Biochemist: The target is a Trichoderma hydrophobin: MKMNMKVLILTGILTARAVAYDPCPTENQGVALCCRLVSGEVGVDCGFVVGEIANITLFEEACQEDNAVPRCCQDLVLGFGINCTDPVGLDN

The starting binder is a nanobody: QVQLQESGGGLVQPGGSLRLSCAASGSLSSNSLMGWYRQAPGKQREQVATILSDGDAFYADSVKGRFTISRDNAKNTVYLQMNSLKPEDTAVYYCNAILPYEGGYTDESWGQGTQVTVSS

Predicted starting complex, target first:
Amino acid sequence: MKMNMKVLILTGILTARAVAYDPCPTENQGVALCCRLVSGEVGVDCGFVVGEIANITLFEEACQEDNAVPRCCQDLVLGFGINCTDPVGLDN
Amino acid sequence: QVQLQESGGGLVQPGGSLRLSCAASGSLSSNSLMGWYRQAPGKQREQVATILSDGDAFYADSVKGRFTISRDNAKNTVYLQMNSLKPEDTAVYYCNAILPYEGGYTDESWGQGTQVTVSS
Repeated sequence: MKMNMKVLILTGILTARAVAYDPCPTENQGVALCCRLVSGEVGVDCGFVVGEIANITLFEEACQEDNAVPRCCQDLVLGFGINCTDPVGLDN
Repeated sequence: QVQLQESGGGLVQPGGSLRLSCAASGSLSSNSLMGWYRQAPGKQREQVATILSDGDAFYADSVKGRFTISRDNAKNTVYLQMNSLKPEDTAVYYCNAILPYEGGYTDESWGQGTQVTVSS
């Protein structure tokens, strides 16, 4: 027996998609980095994240391989993360 | 636009000391980072020490305990006190500034370098 799909599909229930994780949504702080030290808004000994980061746990795990923490920064200059904030999903 | 001028390099015996200075002309942005890098012949330029605007300092492992970075904000000057110098500290030492500005603009400036030679 085929269900009448026009009602359920047209209401968007079947077309709803999980919102993709955006770790760094804040304007001008969109660069995802792993930093070994943090001092205020500056990350120290930072690098770009290697691999996919589909959630905060994966982001943290990717950085932990280098003994680092995830940050969201404006820029990476000479190994420093500039104007950084916490990624989405971290506990304060 | 910031211009950087290093001074204080020279020839010194192993175990000796030198103090490098880097004077900045022009306006420094808030949250500016200043530091010292060095390059020996045939090697890549490497970070030596960096000081944040709040005075927090970070050092390469090879110089920890021997070198001290400091800044005098009234003179727009950064210093590198180098103690217990070794032949492997021989290099051209460059001053650097990283200047973040509002609106997401980040500027980077370098001095011309000063030679430090540690030899018997």

How does it sit?

Structural biologist: Numbering each chain sequentially, its CDR3 lays Ile98 and Pro100 against target Ile82, while Gly104 and Thr106 hydrogen-bond to target Gln74. Binder Tyr37, Ile98, Glu108 and Trp110 surround the target's loop residue Leu78. From CDR1 and CDR2, Leu33, Thr50, Leu52 and Phe58 cover the target's strand residues Leu37, Val42, Val44 and Phe80, and binder Asp56 hydrogen-bonds to target Ser39. All structures and binding effects here are computed, not measured.

Biochemist: Do the binder replacements p.Asn31Leu and p.Asn96Lys strengthen or weaken the complex?

Structural biologist: They are predicted to weaken it greatly. Binder Asn31 has no stable contact, Asn96 grazes target Leu78, and the variant cannot be placed reliably. A charge beside that leucine may be costly.

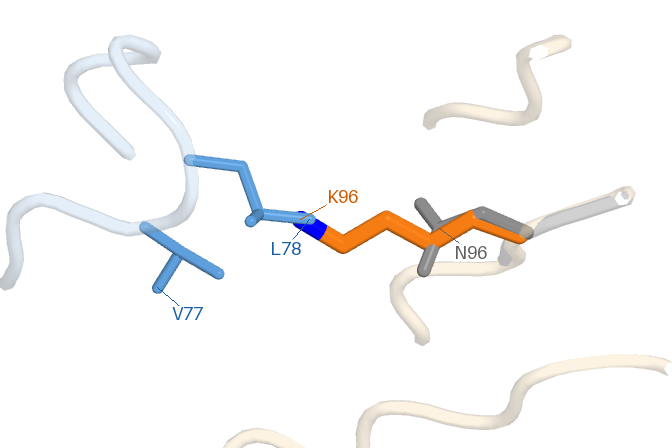
Replacement p.Asn96Lys on the earlier pose near target Val77 and Leu78, with the old side chain gray, the new orange and target residues blue. The close-ups each come from a single predicted structure, whose polar contacts are dashed; only those that persist from model to model count as bonds in the text.

Biochemist: My colleague thinks p.Asp56Arg, p.Pro100Phe and p.Thr106Asn give poorer binding than the running best. Is that so?

Structural biologist: Yes, far poorer by prediction, with no dependable pose. Disturbing the hydrogen bonds to target Ser39 and Gln74 together could be responsible.

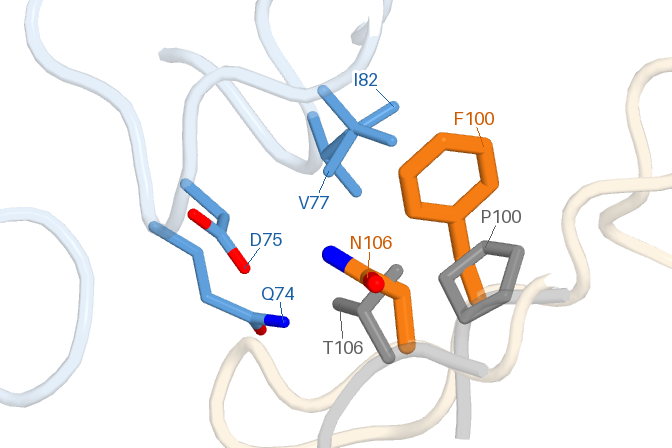
Replacements p.Pro100Phe and p.Thr106Asn, overlaid on the earlier pose by target Gln74 and Ile82.

Biochemist: After p.Asp54Gln, p.Asp56Tyr and p.Phe58Ile, does it bind more or less avidly?

Structural biologist: Much less avidly, the model suggests. The pose is uncertain, but CDR2 gives up both aspartates near target Ser39 and the ring covering target Leu37 and Val44.

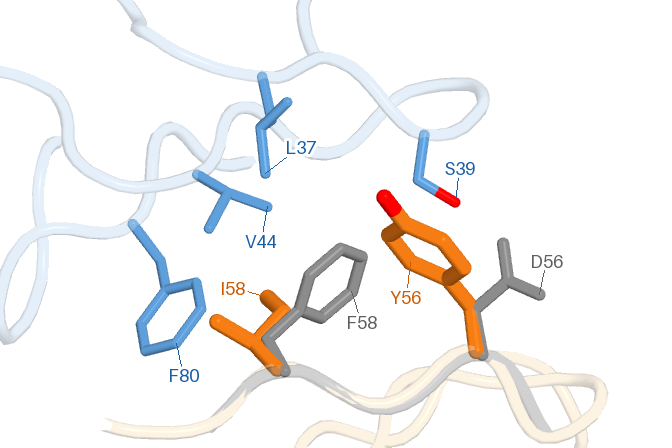
Replacements p.Phe58Ile and p.Asp56Tyr, overlaid on the earlier pose by target Leu37, Ser39 and Val44.

Biochemist: Before I order p.Pro100Tyr with p.Thr106Ile, do they hurt binding?

Structural biologist: No, they are predicted to help, and this becomes the running best. Binder Tyr100 keeps target Ile82, reaches Val42 and hydrogen-bonds to Glu41. Binder Ile106 trades a hydrogen bond for packing against target Gln74, Asp75 and Ile82. Both plausibly bury more surface, with tyrosine's hydroxyl suiting the acidic edge.

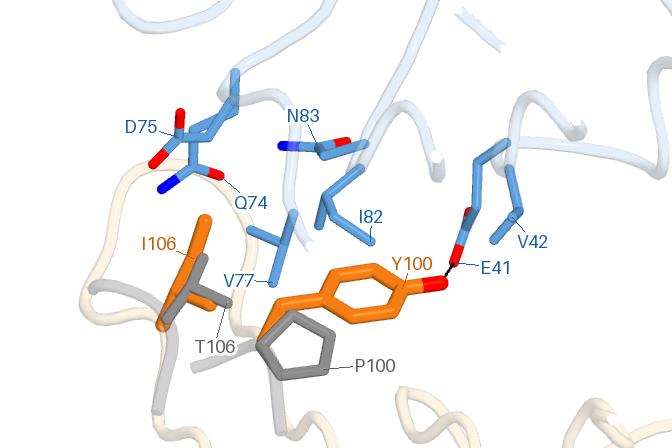
Replacements p.Thr106Ile and p.Pro100Tyr among target Glu41, Val42, Gln74, Asp75 and Ile82.

Biochemist: Do p.Ile98Phe and p.Tyr100Arg strengthen or weaken that complex?

Structural biologist: They weaken it sharply in the model, leaving no trustworthy pose. A ring may crowd target Val77 where isoleucine fits, and arginine may not reproduce tyrosine's packing.

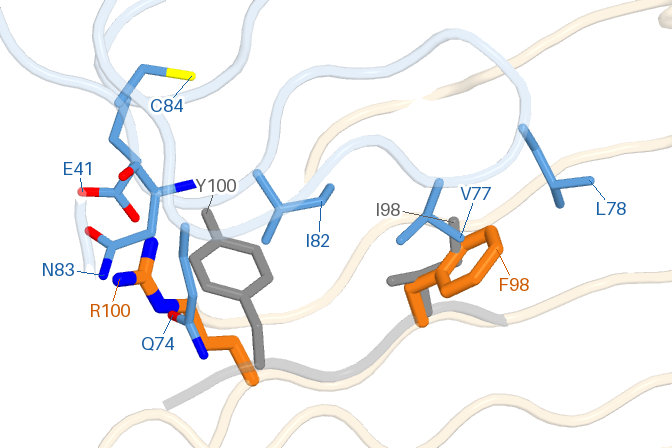
Replacements p.Ile98Phe and p.Tyr100Arg, overlaid on the earlier pose by target Glu41, Val77 and Ile82.

Biochemist: Does the design with p.Tyr101Asn and p.Glu108Val bind more poorly, as my colleague suspects?

Structural biologist: No, predicted binding is stronger, and both carry forward. Binder residue 101 stays marginal, and Val108 only brushes target Val77 and Leu78, where glutamate lay against Leu78. Binder Ile106 gains target Val77, while Tyr100 loses target Val42. Removing a charge beside hydrophobic residues may be the benefit.

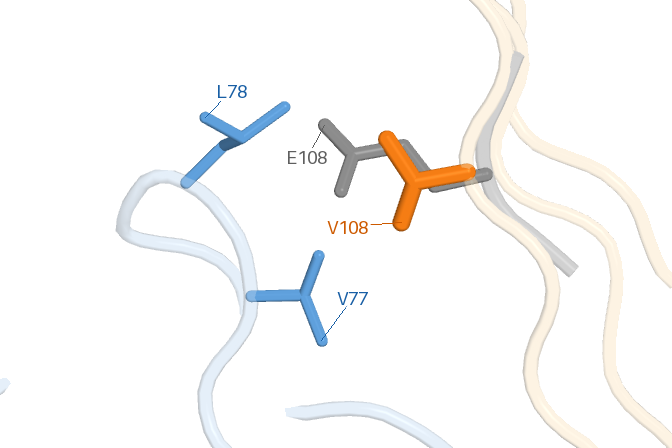
Replacement p.Glu108Val beside target Val77 and Leu78.

Biochemist: With p.Asn96Leu, p.Gly103Tyr and p.Ile106Gln, is binding more or less avid?

Structural biologist: Far less, as computed. Binder Leu96 settles against target Leu78 and residue 103 stays peripheral. Binder Gln106 hydrogen-bonds to target Asp75 but abandons Gln74, Val77 and Ile82, and binder Leu33 loses target Val42 and Ile82. One polar bond probably cannot repay that packing.

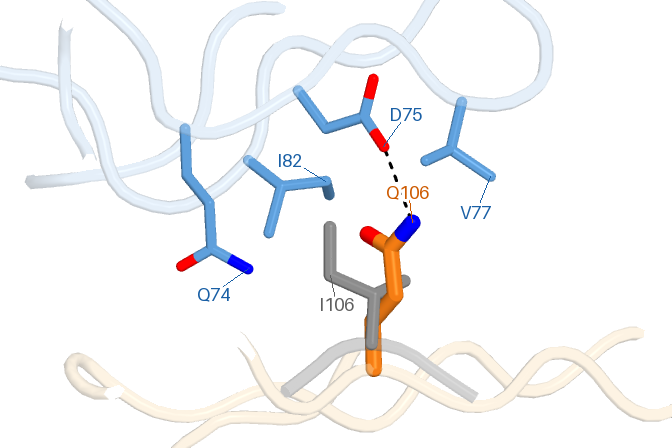
Replacement p.Ile106Gln with target Gln74, Asp75, Val77 and Ile82.

Biochemist: Before p.Asp56Gln and p.Tyr100His go on the order sheet, do they hurt?

Structural biologist: Yes, predicted binding suffers. Binder Gln56 still bonds to target Ser39, but the shorter His100 bonds to target Gln74 instead of Glu41. Binder Leu52 and Ile106 also lose packing, which may contribute.

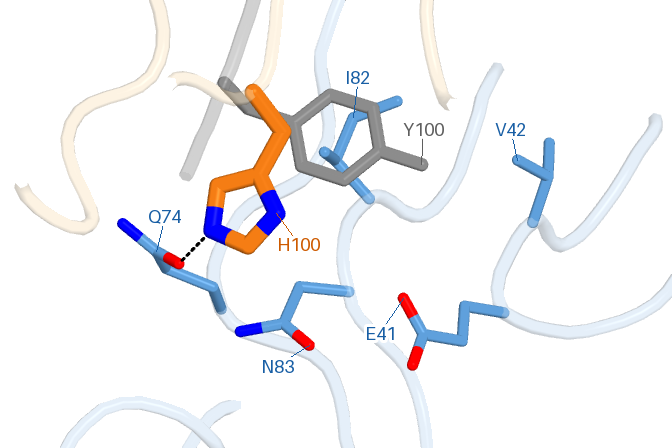
Replacement p.Tyr100His with target Glu41, Gln74 and Ile82.

Biochemist: Do p.Leu28Phe and p.Ser29Phe strengthen or weaken the complex?

Structural biologist: Neither appreciably, by prediction, so the running best stands. These CDR1 positions make no lasting target contact before or after.

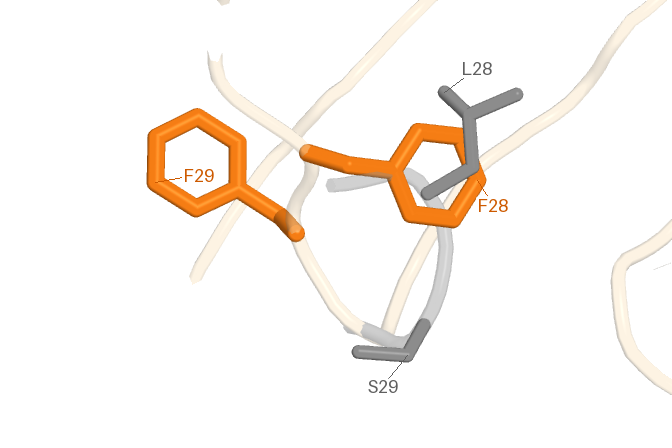
Replacements p.Leu28Phe and p.Ser29Phe, with no target residue near enough to draw.

Biochemist: My colleague expects poorer binding from p.Ile98Thr with p.Gly104Ala. Your opinion?

Structural biologist: The prediction agrees. Binder Ala104 keeps the backbone bond to target Gln74, but Thr98 holds only target Val77, losing Leu78. Smaller and more polar, threonine probably covers this greasy spot less well.

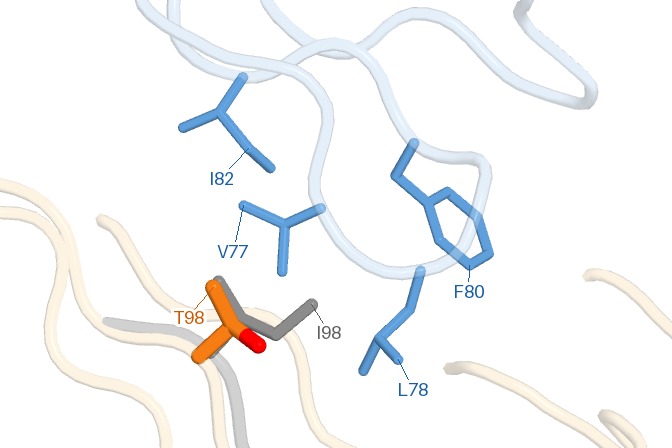
Replacement p.Ile98Thr near target Val77, Leu78, Phe80 and Ile82.

Biochemist: After p.Tyr100Arg and p.Tyr105Ser, is binding tighter or looser?

Structural biologist: Much looser in the model. Binder Arg100 keeps target Ile82 and Asn83 but loses Glu41, despite their opposite charges. Binder residue 105 loses its backbone bond to target Gln74, and Ile106 leaves target Asp75 and Val77.

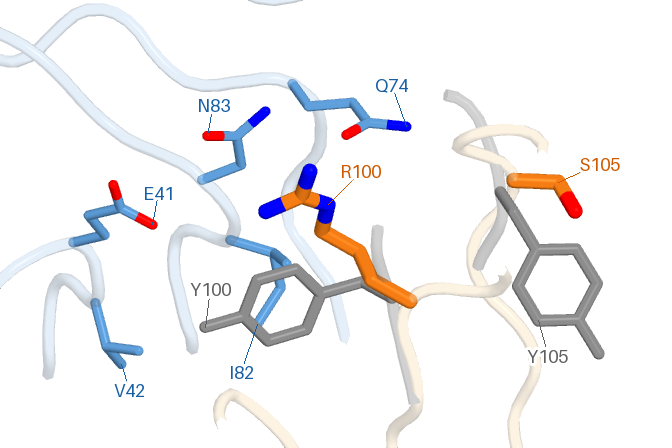
Replacements p.Tyr100Arg and p.Tyr105Ser with target Glu41, Gln74, Ile82 and Asn83.

Biochemist: If I order p.Asn96Trp, p.Asn101Tyr and p.Tyr105His, does binding suffer?

Structural biologist: Yes, it is expected to. Binder Trp96 gains packing against target Leu78 and Phe80, but framework Trp110 loses that leucine, suggesting competition for space. Binder His105 drops the bond to target Gln74, and residue 101 remains marginal.

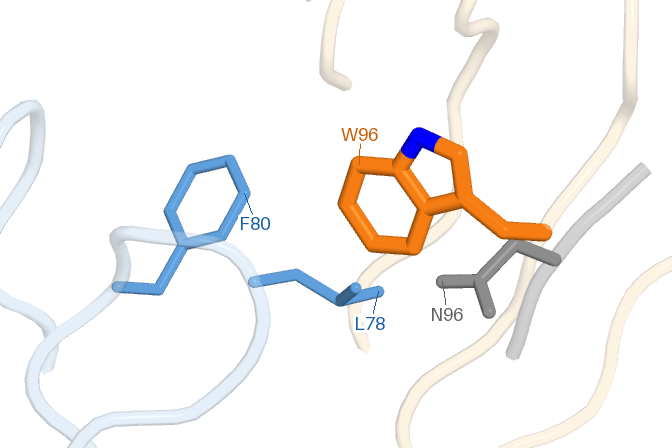
Replacement p.Asn96Trp beside target Leu78 and Phe80.

Biochemist: Is the complex stronger or weaker with p.Asn31Gly and p.Tyr100Arg?

Structural biologist: Weaker, as modelled. Both binder positions lose touch with target Glu41, and Ile106 again leaves target Asp75 and Val77. The repetition implicates arginine without isolating it.

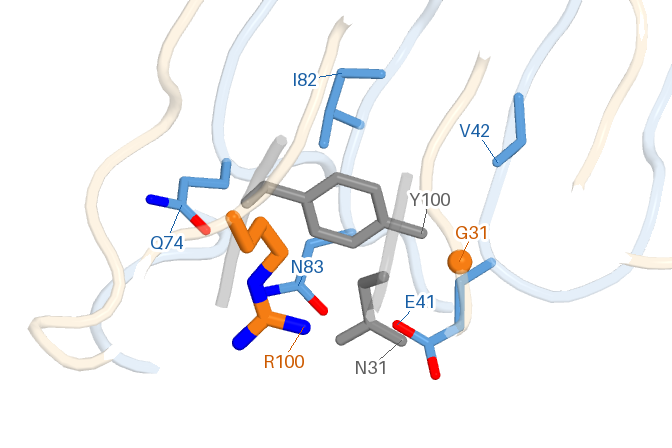
Replacements p.Tyr100Arg and p.Asn31Gly with target Glu41, Val42 and Ile82.

Biochemist: Is my colleague justified in expecting poorer binding from p.Ser29Phe, p.Ser30Gly and p.Tyr105Arg?

Structural biologist: No, computed binding improves, making this the running best. None of the new residues steadily contacts the target, and position 105 loses its bond to target Gln74. Binder Tyr100 regains target Val42 and Asn101 adds a backbone bond to target Asn83, while some packing elsewhere goes. The contacts don't clearly explain the gain.

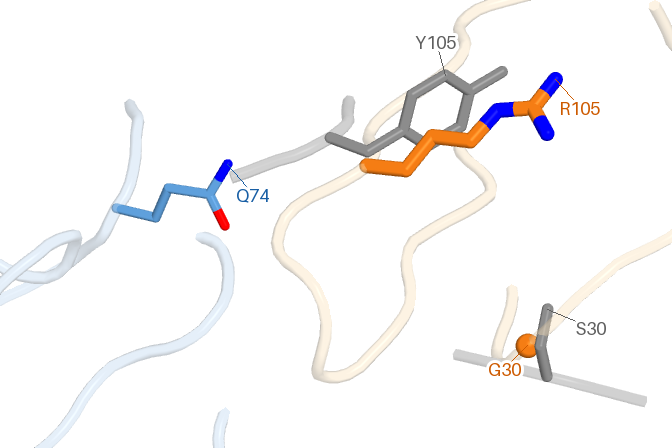
Replacements p.Tyr105Arg and p.Ser30Gly with target Gln74.

Biochemist: After p.Leu33Tyr and p.Ile98Leu, does it bind more or less avidly?

Structural biologist: Far less, the prediction says, with no credible pose. Binder Leu33 rests on target Val42 and Phe80, and Ile98 on target Val77 and Leu78. Extra bulk or altered branching may spoil that fit.

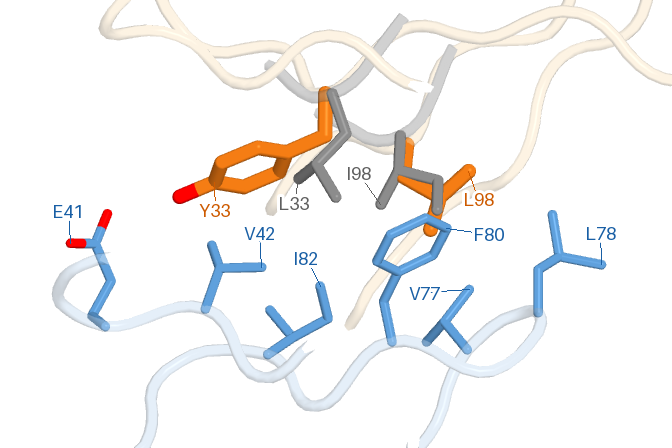
Replacements p.Ile98Leu and p.Leu33Tyr, overlaid on the earlier pose by target Val42, Val77, Leu78 and Phe80.

Biochemist: Before I order p.Asn31Ile, p.Tyr100Arg and p.Gly103Asp, do they hurt?

Structural biologist: Yes, modelled binding falls. Binder Ile31 and Asp103 make no stable contact, and Arg100 exchanges target Glu41, Val42 and Ile82 for Asn83 alone. Gains elsewhere, including a bond from binder Asp54 to target Ser39, apparently cannot compensate.

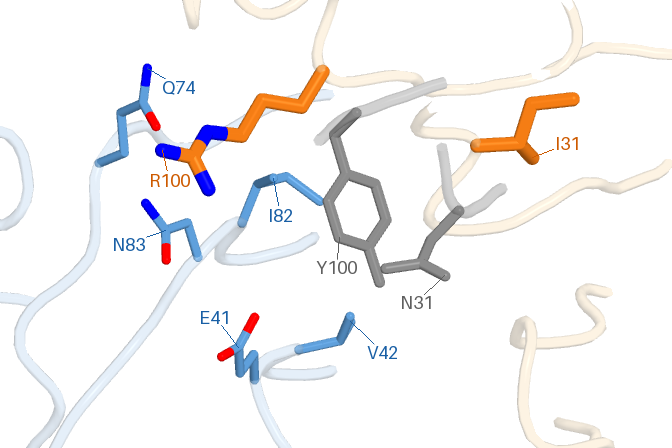
Replacements p.Tyr100Arg and p.Asn31Ile with target Glu41, Val42, Ile82 and Asn83.

Biochemist: Do p.Thr50Met, p.Phe58Tyr and p.Gly104Ser strengthen or weaken the complex?

Structural biologist: They weaken it, by prediction. Each keeps its target partners: Phe80 for binder Met50, Leu37 and Val44 for Tyr58, and Gln74 for Ser104. Yet binder Tyr100 loses target Glu41 and Leu33 loses target Val42, so the harm may be indirect.

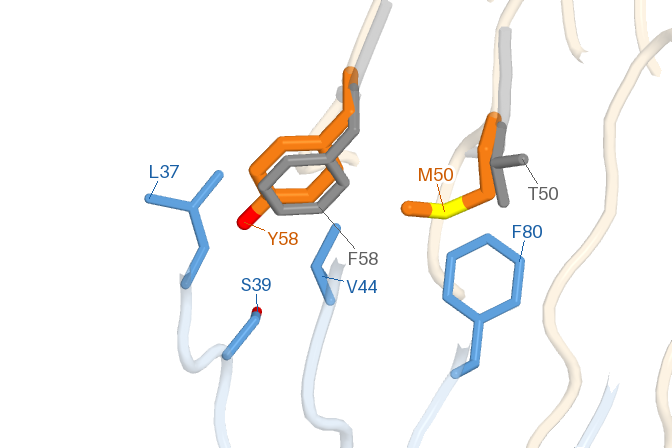
Replacements p.Phe58Tyr and p.Thr50Met with target Leu37, Val44 and Phe80.

Biochemist: Which design is best overall?

Structural biologist: The one carrying p.Ser29Phe, p.Ser30Gly, p.Pro100Tyr, p.Tyr101Asn, p.Tyr105Arg, p.Thr106Ile and p.Glu108Val: QVQLQESGGGLVQPGGSLRLSCAASGSLFGNSLMGWYRQAPGKQREQVATILSDGDAFYADSVKGRFTISRDNAKNTVYLQMNSLKPEDTAVYYCNAILYNEGGRIDVSWGQGTQVTVSS

It is predicted to bind far better than the start, with a confidently modelled interface.

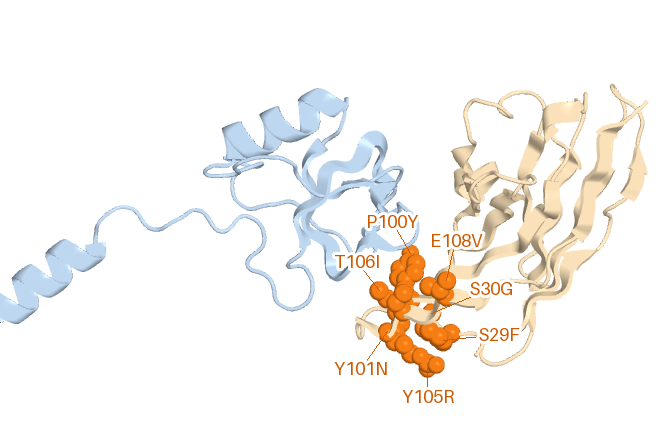
The whole final complex, target pale blue and binder pale orange, with side chains that differ from the start as orange spheres.

Biochemist: So what does this target want?

Structural biologist: The predictions favor closely fitted hydrophobic cover for its Val42, Val77, Leu78, Phe80 and Ile82. On the binder, that means aliphatic Leu33, Ile98 and Ile106, aromatic Tyr37 and Trp110, and a tyrosine at 100 that packs while bonding to target Glu41. They also favor keeping binder Phe58 over target Leu37 and Val44, the hydrogen bonds to target Ser39 and Gln74, and perhaps an uncharged binder residue 108.

The replacements come in groups, so individual blame is inferred. Still, the predictions argue against binder designs with arginine or histidine at 100, polar amides at 106, a larger residue at 96, or a different shape at 33 or 98.